# Nanobody mutations at the surface of HxsD

A tryptophan on a β-strand is the landmark of this site on HxsD, a His-Xaa-Ser system protein from Tistrella. The site also takes in a strand near the N-terminus, a helix bearing a tyrosine and a loop carrying an arginine. All structures and binding outcomes described here were computed predictions, and none was measured in an assay.

Target sequence: MPSPASKIATTVEPEQLLRLDIAYPAEAVLHTAYEMAADALIWLVPDAPEDTRLVAFARRLPDGVPVDAALIARFLERLTDQSLRVMLRDRTAGMRDAVFRTAMAALIPG

Starting nanobody: EVQVVESGGGLVQPGGSLRLSCAASGFSFSTGFVELGWYRQAPGNQHERVAIIVSSGSTNYPDSVKGRFTISRDNAKNTGYLQMNSLKSEDTAVYYCAAVLFTIVAKQHWGQGTQVTVSS

Structure prediction before any mutation:
Amino acid sequence: MPSPASKIATTVEPEQLLRLDIAYPAEAVLHTAYEMAADALIWLVPDAPEDTRLVAFARRLPDGVPVDAALIARFLERLTDQSLRVMLRDRTAGMRDAVFRTAMAALIPG
Amino acid sequence: EVQVVESGGGLVQPGGSLRLSCAASGFSFSTGFVELGWYRQAPGNQHERVAIIVSSGSTNYPDSVKGRFTISRDNAKNTGYLQMNSLKSEDTAVYYCAAVLFTIVAKQHWGQGTQVTVSS
Repeated sequence: MPSPASKIATTVEPEQLLRLDIAYPAEAVLHTAYEMAADALIWLVPDAPEDTRLVAFARRLPDGVPVDAALIARFLERLTDQSLRVMLRDRTAGMRDAVFRTAMAALIPG
Repeated sequence: EVQVVESGGGLVQPGGSLRLSCAASGFSFSTGFVELGWYRQAPGNQHERVAIIVSSGSTNYPDSVKGRFTISRDNAKNTGYLQMNSLKSEDTAVYYCAAVLFTIVAKQHWGQGTQVTVSS
């Protein structure tokens, strides 16, 4: 039955959380998430603590494929490429603060 | 309150075209961390992703509709669109618009759906 106001908002909790050093540029994280959007819901959690970035992963549909380690690994691989591109473009302040290769790239269980 | 409402469905012959609209309220497409998507469901089937557009404007489509369907948005009208060309009988389904707002969790807001029927 059609009703424009009756659709239910669905909360999707992260299945996996990845904590990154703040040196990873937010632009690179978002670009990587957008490139992989077909594979999962991937988003940058706002207001992450302790000078970190927090990336959340969840399946798009309830009956879809769960987020697994292979997806996280592919995300990190692409993120490394994107971070390098951003850093080379931003040769000044970004380079001074960038520690992206040694960053805390760790999978945080959801 | 965040809502999305679909419109534009109807009956169309094979090979025809149709444009669906997704009117959004309670949020703005221009605020980042917002994704719009179209999904469809035929009787007896699970929902199928048809198109997504992320806040940067990047789009994604499954092979079944790639090249025939185009998702877009008009930030000034806070409205998303799905242009469907070269329609086939297997495209017959209820089409749903979904907006995803990303916070600590993802909040998916689904519309009620609009029927698309491709038939001679």

Residues are numbered sequentially along each chain, without an antibody scheme. In the starting model, the binder's CDR3 ran along the target's N-terminal strand and reached the tryptophan, Trp43. CDR2 lay against target Tyr34, Ala37 and Ala38, while CDR1 met target Leu30 and Arg60. Each candidate was made from the working design, meaning the best so far, and compared with it.

1. A106W replaced a CDR3 alanine that packed against target Trp43 and shared a backbone hydrogen bond with target Val12. The mutation was predicted to make the nanobody bind far worse, and it was dropped. The candidate could not be placed on the target with any confidence. Probably an indole had no room where the two backbones came so close.

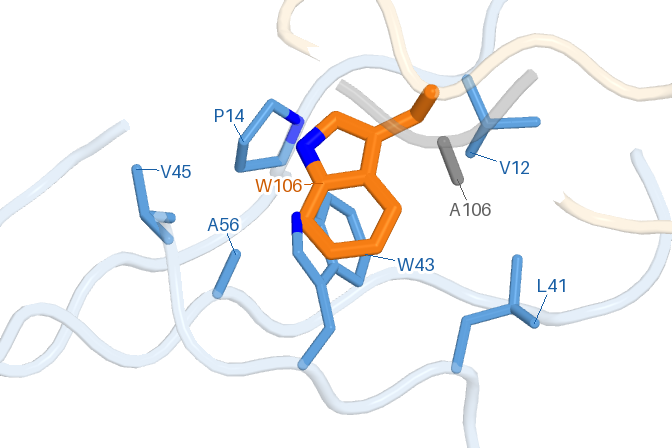
A106W laid onto the earlier design's pose, with the old side chain gray, the new one orange and target residues, including Val12, Leu41 and Trp43, blue. In every panel, a dashed line is a polar contact in that particular model; the text follows the consensus of the predictions, so the two can differ.

2. K107I changed the next CDR3 residue, a lysine that only grazed target Thr10 and Thr11. It greatly strengthened predicted binding and entered the working design. The isoleucine merely brushed target Ala9, Thr10 and Thr11, so direct contact explained little. Both its neighbors paired with the target's backbone, however, and a β-branched residue may have steadied that extended conformation.

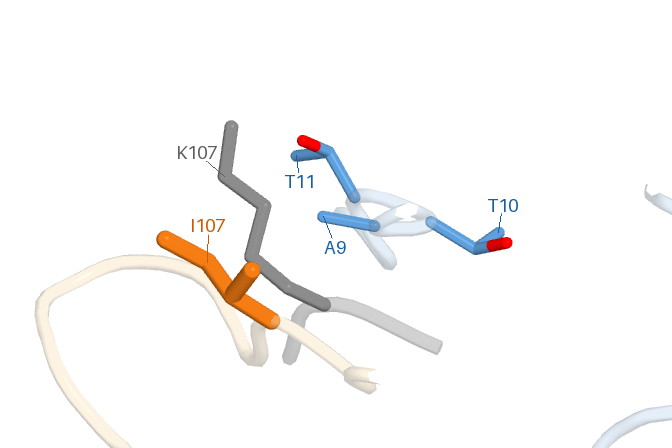
K107I beside target Ala9, Thr10 and Thr11.

3. I107D put a carboxylate in place of that isoleucine, with its light contact to target Ala9, Thr10 and Thr11. This candidate was expected to bind far less avidly than the working design, so Ile107 stayed. The aspartate did form a hydrogen bond to target Thr11, and binder Gln108 gained packing against target Val12. Aspartate's poor strand propensity and the cost of desolvating its charge likely outweighed those gains.

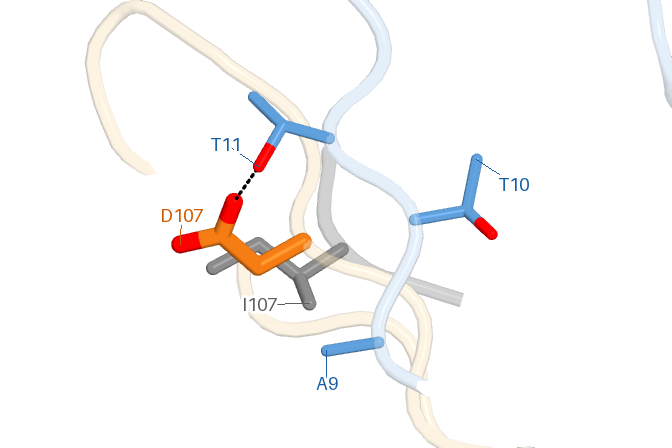
I107D beside target Ala9, Thr10 and Thr11.

4. V54T swapped a methyl for a hydroxyl on a CDR2 valine that rested against target Tyr34. The computed binding outlook was negative, and valine was retained. Threonine still met the tyrosine, and a close approach between binder Arg49 and target Arg60, both positive, disappeared. Since the shape hardly changed, the likely cost was a polar group against the aromatic ring.

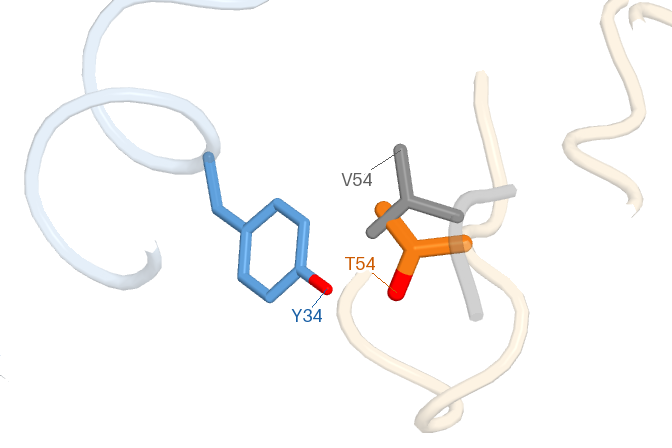
V54T with target Tyr34.

5. V54L gave the same valine, next to target Tyr34, a larger nonpolar replacement. Binding was predicted to diminish, and the working design stood. Leucine kept the tyrosine contact, but binder Ile52 lost its packing against target Ala37, suggesting that the extra length nudged CDR2 off the helix. Taken with the threonine result, this pointed to a position sensitive to both size and polarity.

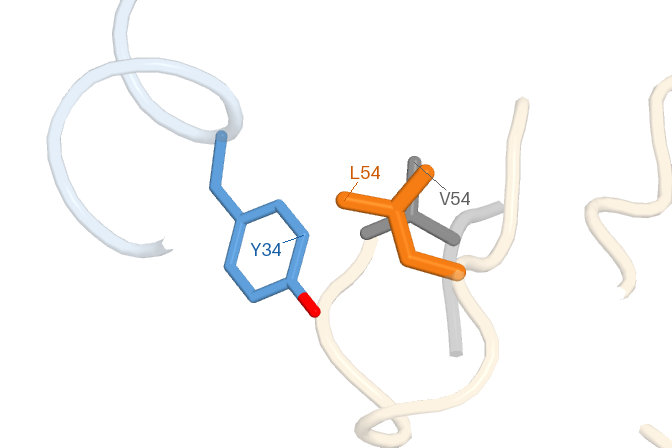
V54L with target Tyr34.

6. V105I lengthened a CDR3 valine that lay against target Thr11 and Glu13. The candidate ranked far below the working design in predicted binding and was set aside. Isoleucine held the same contacts, while binder Asn60 gained packing with target Ala38 and binder Ile104 lost it with target Val45. The added carbon may have shifted a snugly fitted loop, though the contacts did not account for so large a penalty.

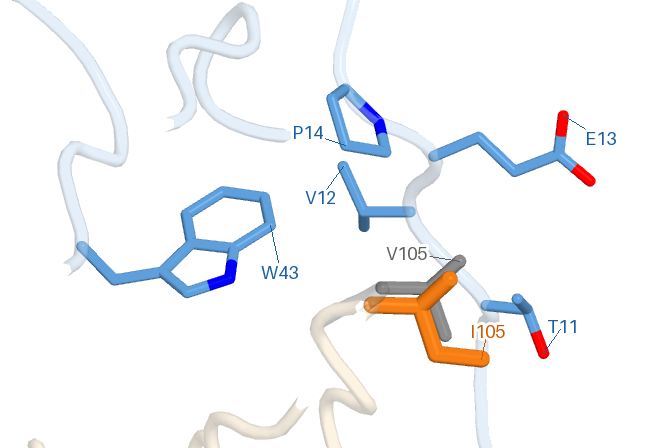
V105I among target Thr11, Val12, Glu13, Pro14 and Trp43.

7. F102L removed a CDR3 aromatic ring that packed against target Leu41 and Trp43. It made the modelled binding far worse and was not kept. Leucine reached the tryptophan but no longer packed against target Leu41, so it probably covered too little of this hydrophobic patch.

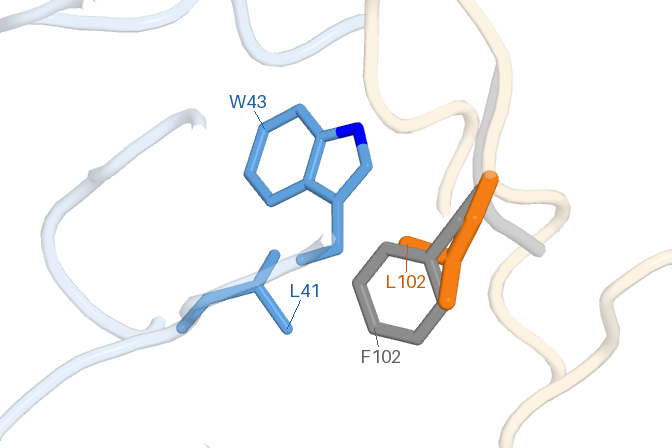
F102L with target Leu41 and Trp43.

8. F102M replaced the same phenylalanine, spanning target Leu41 and Trp43, with a flexible thioether. This sharply weakened predicted binding, and Phe102 remained. Methionine retained only the tryptophan contact, and binder Ile52 came away from target Ala37. Both replacements were hydrophobic, which suggested that the breadth and rigidity of the ring mattered.

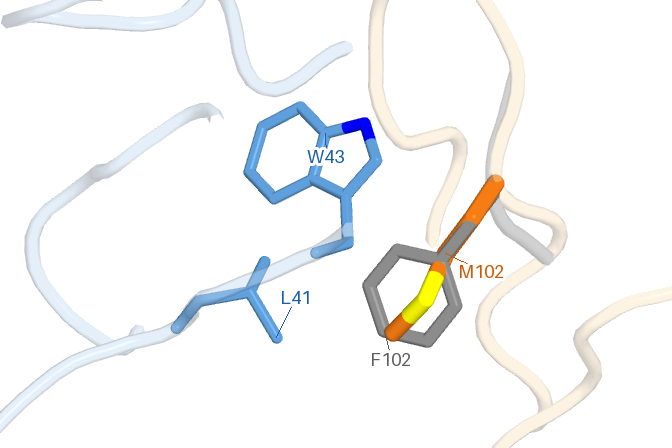
F102M with target Leu41 and Trp43.

9. E35R reversed the charge of a CDR1 glutamate that formed a salt bridge with target Arg60. The resulting nanobody was expected to bind far less avidly than the working design and was discarded. No reliable arrangement of the complex emerged. Presumably attraction had given way to repulsion, with the arginine's bulk adding to the difficulty.

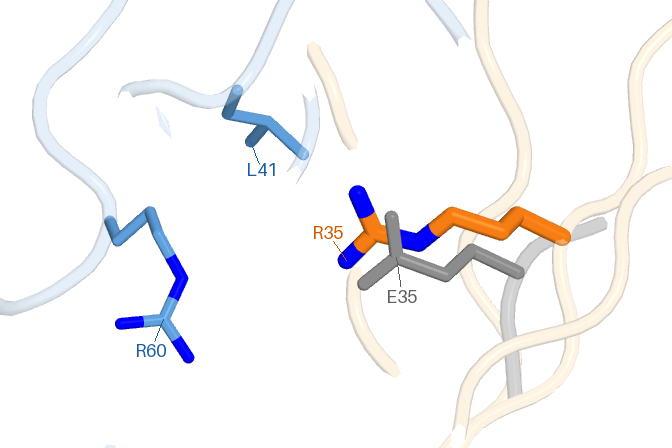
E35R with target Leu41 and Arg60.

10. T31I altered a CDR1 threonine that had no consistent contact with the target. The predicted effect on binding was about neutral, and Thr31 stayed. Isoleucine found no lasting partner either, as might be expected of a side chain outside the interface. Binder Asn60 picked up packing against target Ala38 without evident benefit.

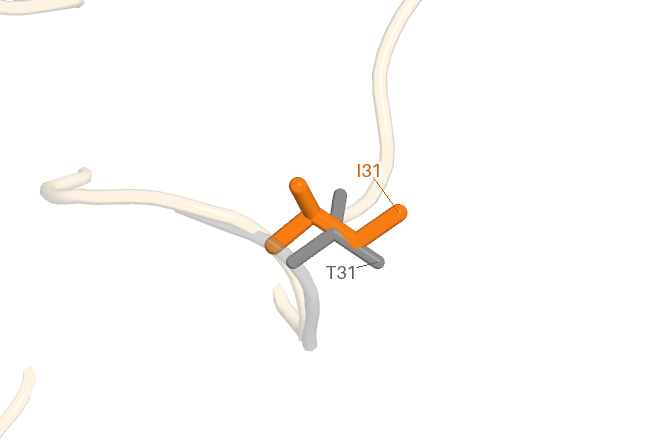
T31I, with no target residue close enough to be drawn.

11. S55G removed the side chain of a CDR2 serine that skimmed target Tyr34. Predicted binding improved, and the mutation joined K107I in the working design. Glycine stayed at the fringe of the tyrosine. Binder Asn60 gained packing against target Ala38, but that contact had also appeared in candidates that fared no better or much worse. A more plausible reason was that glycine eased the CDR2 turn.

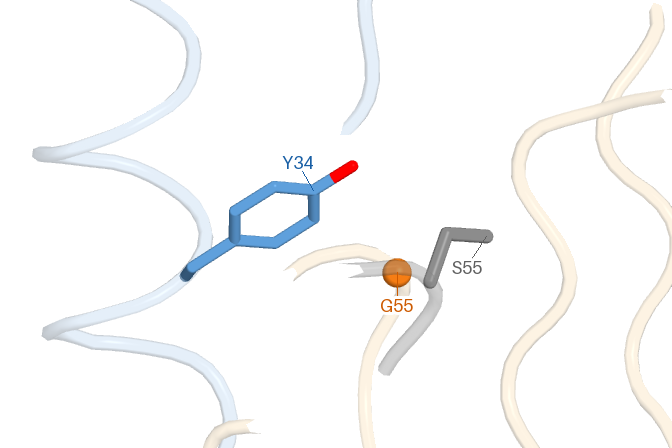
S55G near target Tyr34.

12. A106P introduced proline at the alanine that paired with the backbone of target Val12 and leaned on target Trp43. In predicted binding it ranked below the working design, which kept its alanine. Proline preserved those contacts and added packing against target Val12. Binder Tyr39 gained a hydrogen bond to target Arg60, and binder Ile107 and Trp110 settled against target Ala9 and Pro62, respectively. However, binder Phe102 lost target Leu41, binder Val105 lost target Thr11, and binder Thr103 lost its backbone hydrogen bond to target Trp43. Proline apparently fitted better than tryptophan had, but distorted the preceding stretch of CDR3.

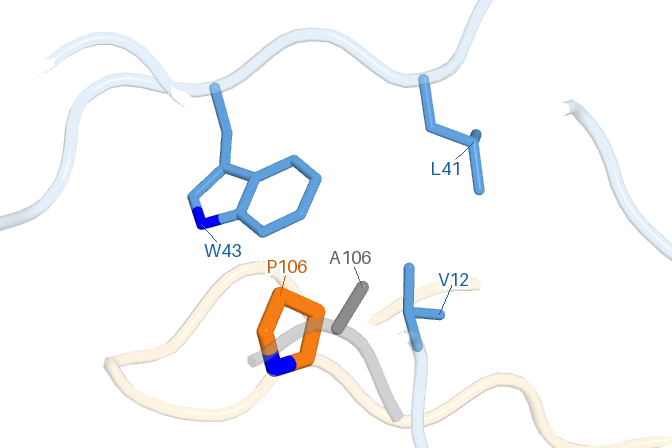
A106P with target Val12, Leu41 and Trp43.

13. S56G stripped the side chain from a CDR2 serine that sat against target Tyr34. The nanobody was predicted to bind much as before, and the mutation was not carried forward. Glycine made a backbone hydrogen bond to the tyrosine, which may have offset the lost packing.

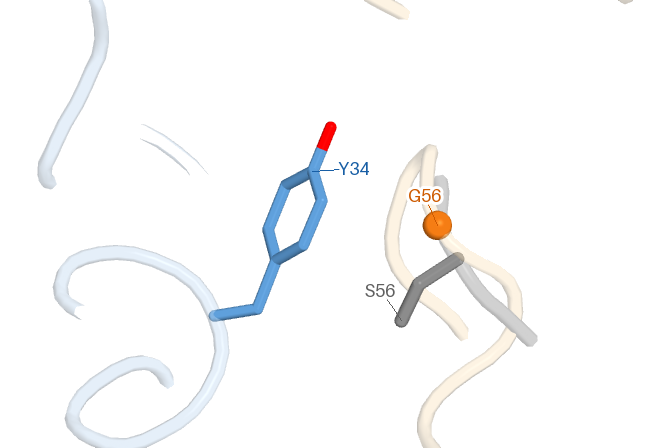
S56G beside target Tyr34.

14. S56F instead placed a large ring at that serine beside target Tyr34. It left computed binding essentially as it was, so Ser56 remained. Phenylalanine spread across target Leu30, His31 and Tyr34, yet the wider contact brought no advantage. With glycine, serine and phenylalanine all comparable, this side chain seemed to contribute little.

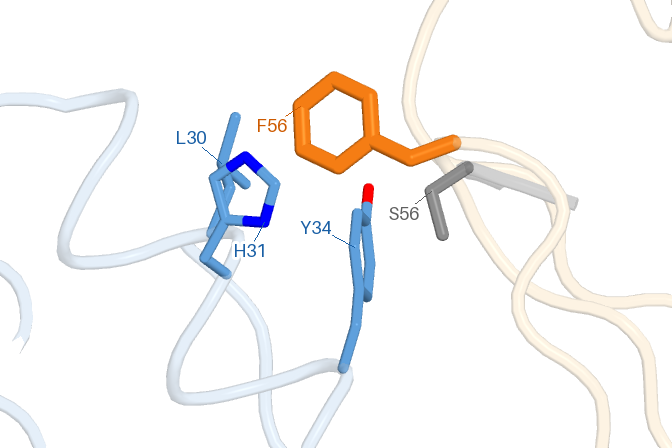
S56F with target Leu30, His31 and Tyr34.

15. I104L moved the branch point of a CDR3 isoleucine that, in the current working design, made only glancing contact with target Pro14, Trp43, Val45 and Pro46. The candidate was expected to bind about as avidly and was not adopted. Leucine brushed the same residues, and so loose a fit probably could not distinguish the isomers.

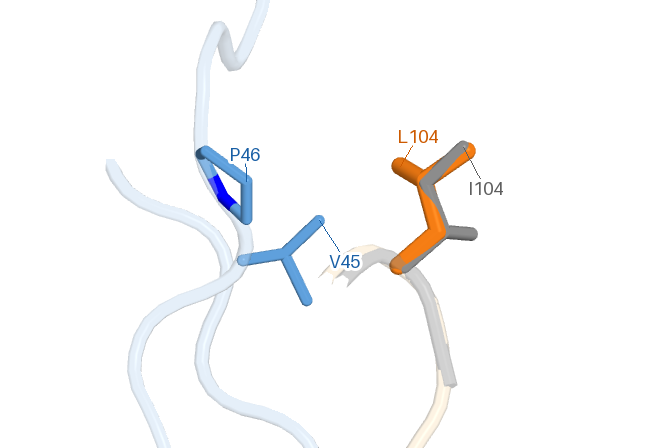
I104L near target Val45 and Pro46.

16. E35N substituted a shorter, neutral amide for the glutamate paired with target Arg60. The computed binding outlook was strongly negative, and Glu35 was kept. As with arginine here, the complex could not be modelled confidently. Asparagine brought neither positive charge nor extra bulk, so loss of the salt bridge was the simplest explanation for both results.

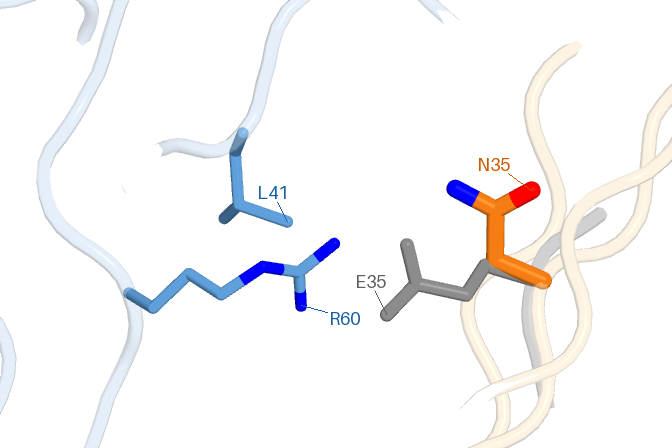
E35N laid onto the earlier design's pose, with target Leu41 and Arg60.

17. H109Y exchanged rings at a CDR3 histidine that covered target Ala9. Predicted binding was more or less unaltered, and histidine stayed. Tyrosine lay against the same alanine, whose small methyl group was presumably served equally well by either ring.

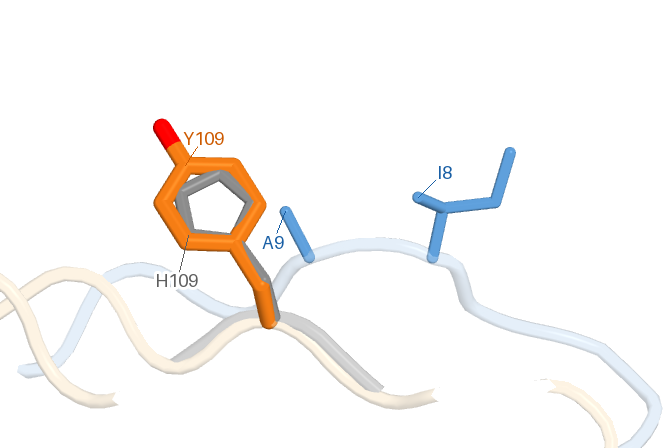
H109Y beside target Ile8 and Ala9.

18. T103G removed the side chain of a CDR3 threonine whose backbone formed a hydrogen bond to target Trp43. The candidate ranked above the working design in predicted binding and replaced it. Glycine kept the hydrogen bond, and no new contact explained the gain. Its conformational freedom may have let the loop meet the tryptophan with less strain.

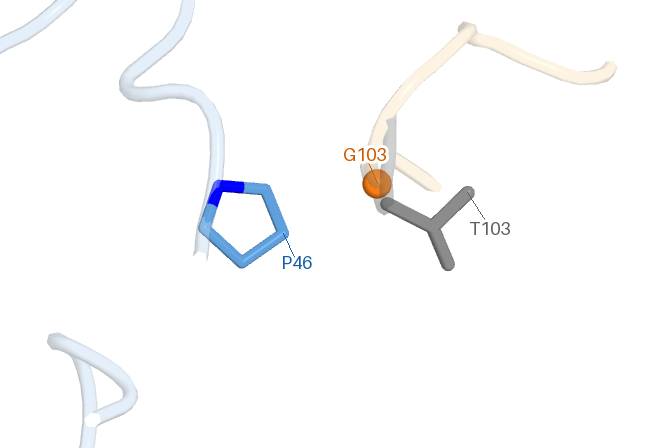
T103G near target Pro46.

19. I104G placed another glycine next door, replacing an isoleucine that now packed against target Pro46. It made no appreciable difference to modelled binding, and Ile104 was retained. Glycine only grazed target Pro14, Trp43, Val45 and Pro46, while the backbone of binder Gly32 gained a hydrogen bond to target Tyr34. That bond may have compensated, but together with the leucine result, this suggested a minor role for the side chain.

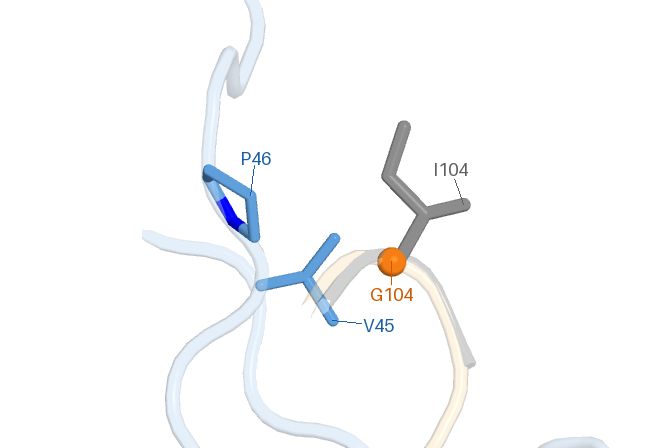
I104G near target Val45 and Pro46.

The best design overall was K107I/S55G/T103G. Its predicted binding was far better than that of the starting nanobody, and its interface was modelled with confidence.

Final sequence: EVQVVESGGGLVQPGGSLRLSCAASGFSFSTGFVELGWYRQAPGNQHERVAIIVGSGSTNYPDSVKGRFTISRDNAKNTGYLQMNSLKSEDTAVYYCAAVLFGIVAIQHWGQGTQVTVSS

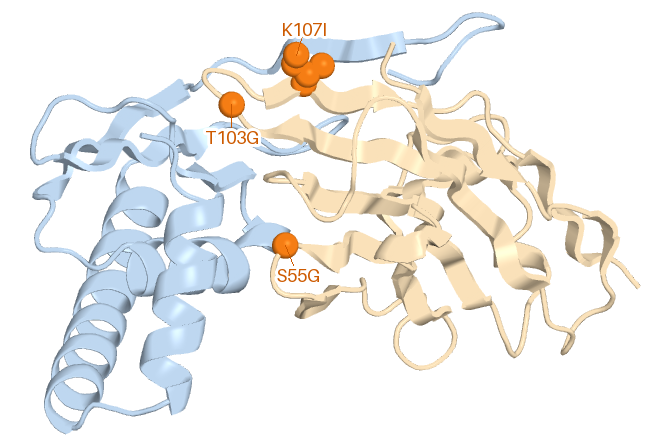
The whole final complex, with the target pale blue, the binder pale orange and the positions of K107I/S55G/T103G marked by orange spheres.

The predictions favored a binder whose CDR3 paired with the target's N-terminal strand. In the final model, binder Ala106, Gln108 and framework Trp110 made backbone hydrogen bonds with target Val12, Thr10 and Ile8, respectively. Along that stretch of the binder, the preferred side chains were a compact valine at 105, a small alanine at 106 and an uncharged, β-branched isoleucine at 107. Elsewhere, the interface appeared to rest on the binder's aromatic Phe102 across target Leu41 and Trp43, its acidic Glu35 opposite target Arg60, and its small, nonpolar Val54 against target Tyr34.

Glycine was favored at binder positions 55 and 103, while positions 31, 56, 104 and 109 tolerated the replacements tried without benefit. The predictions argued against adding bulk at binder positions 54, 105 or 106, placing a hydroxyl at 54, a proline at 106 or a charge at 107, and giving up either the ring at 102 or the acid at 35.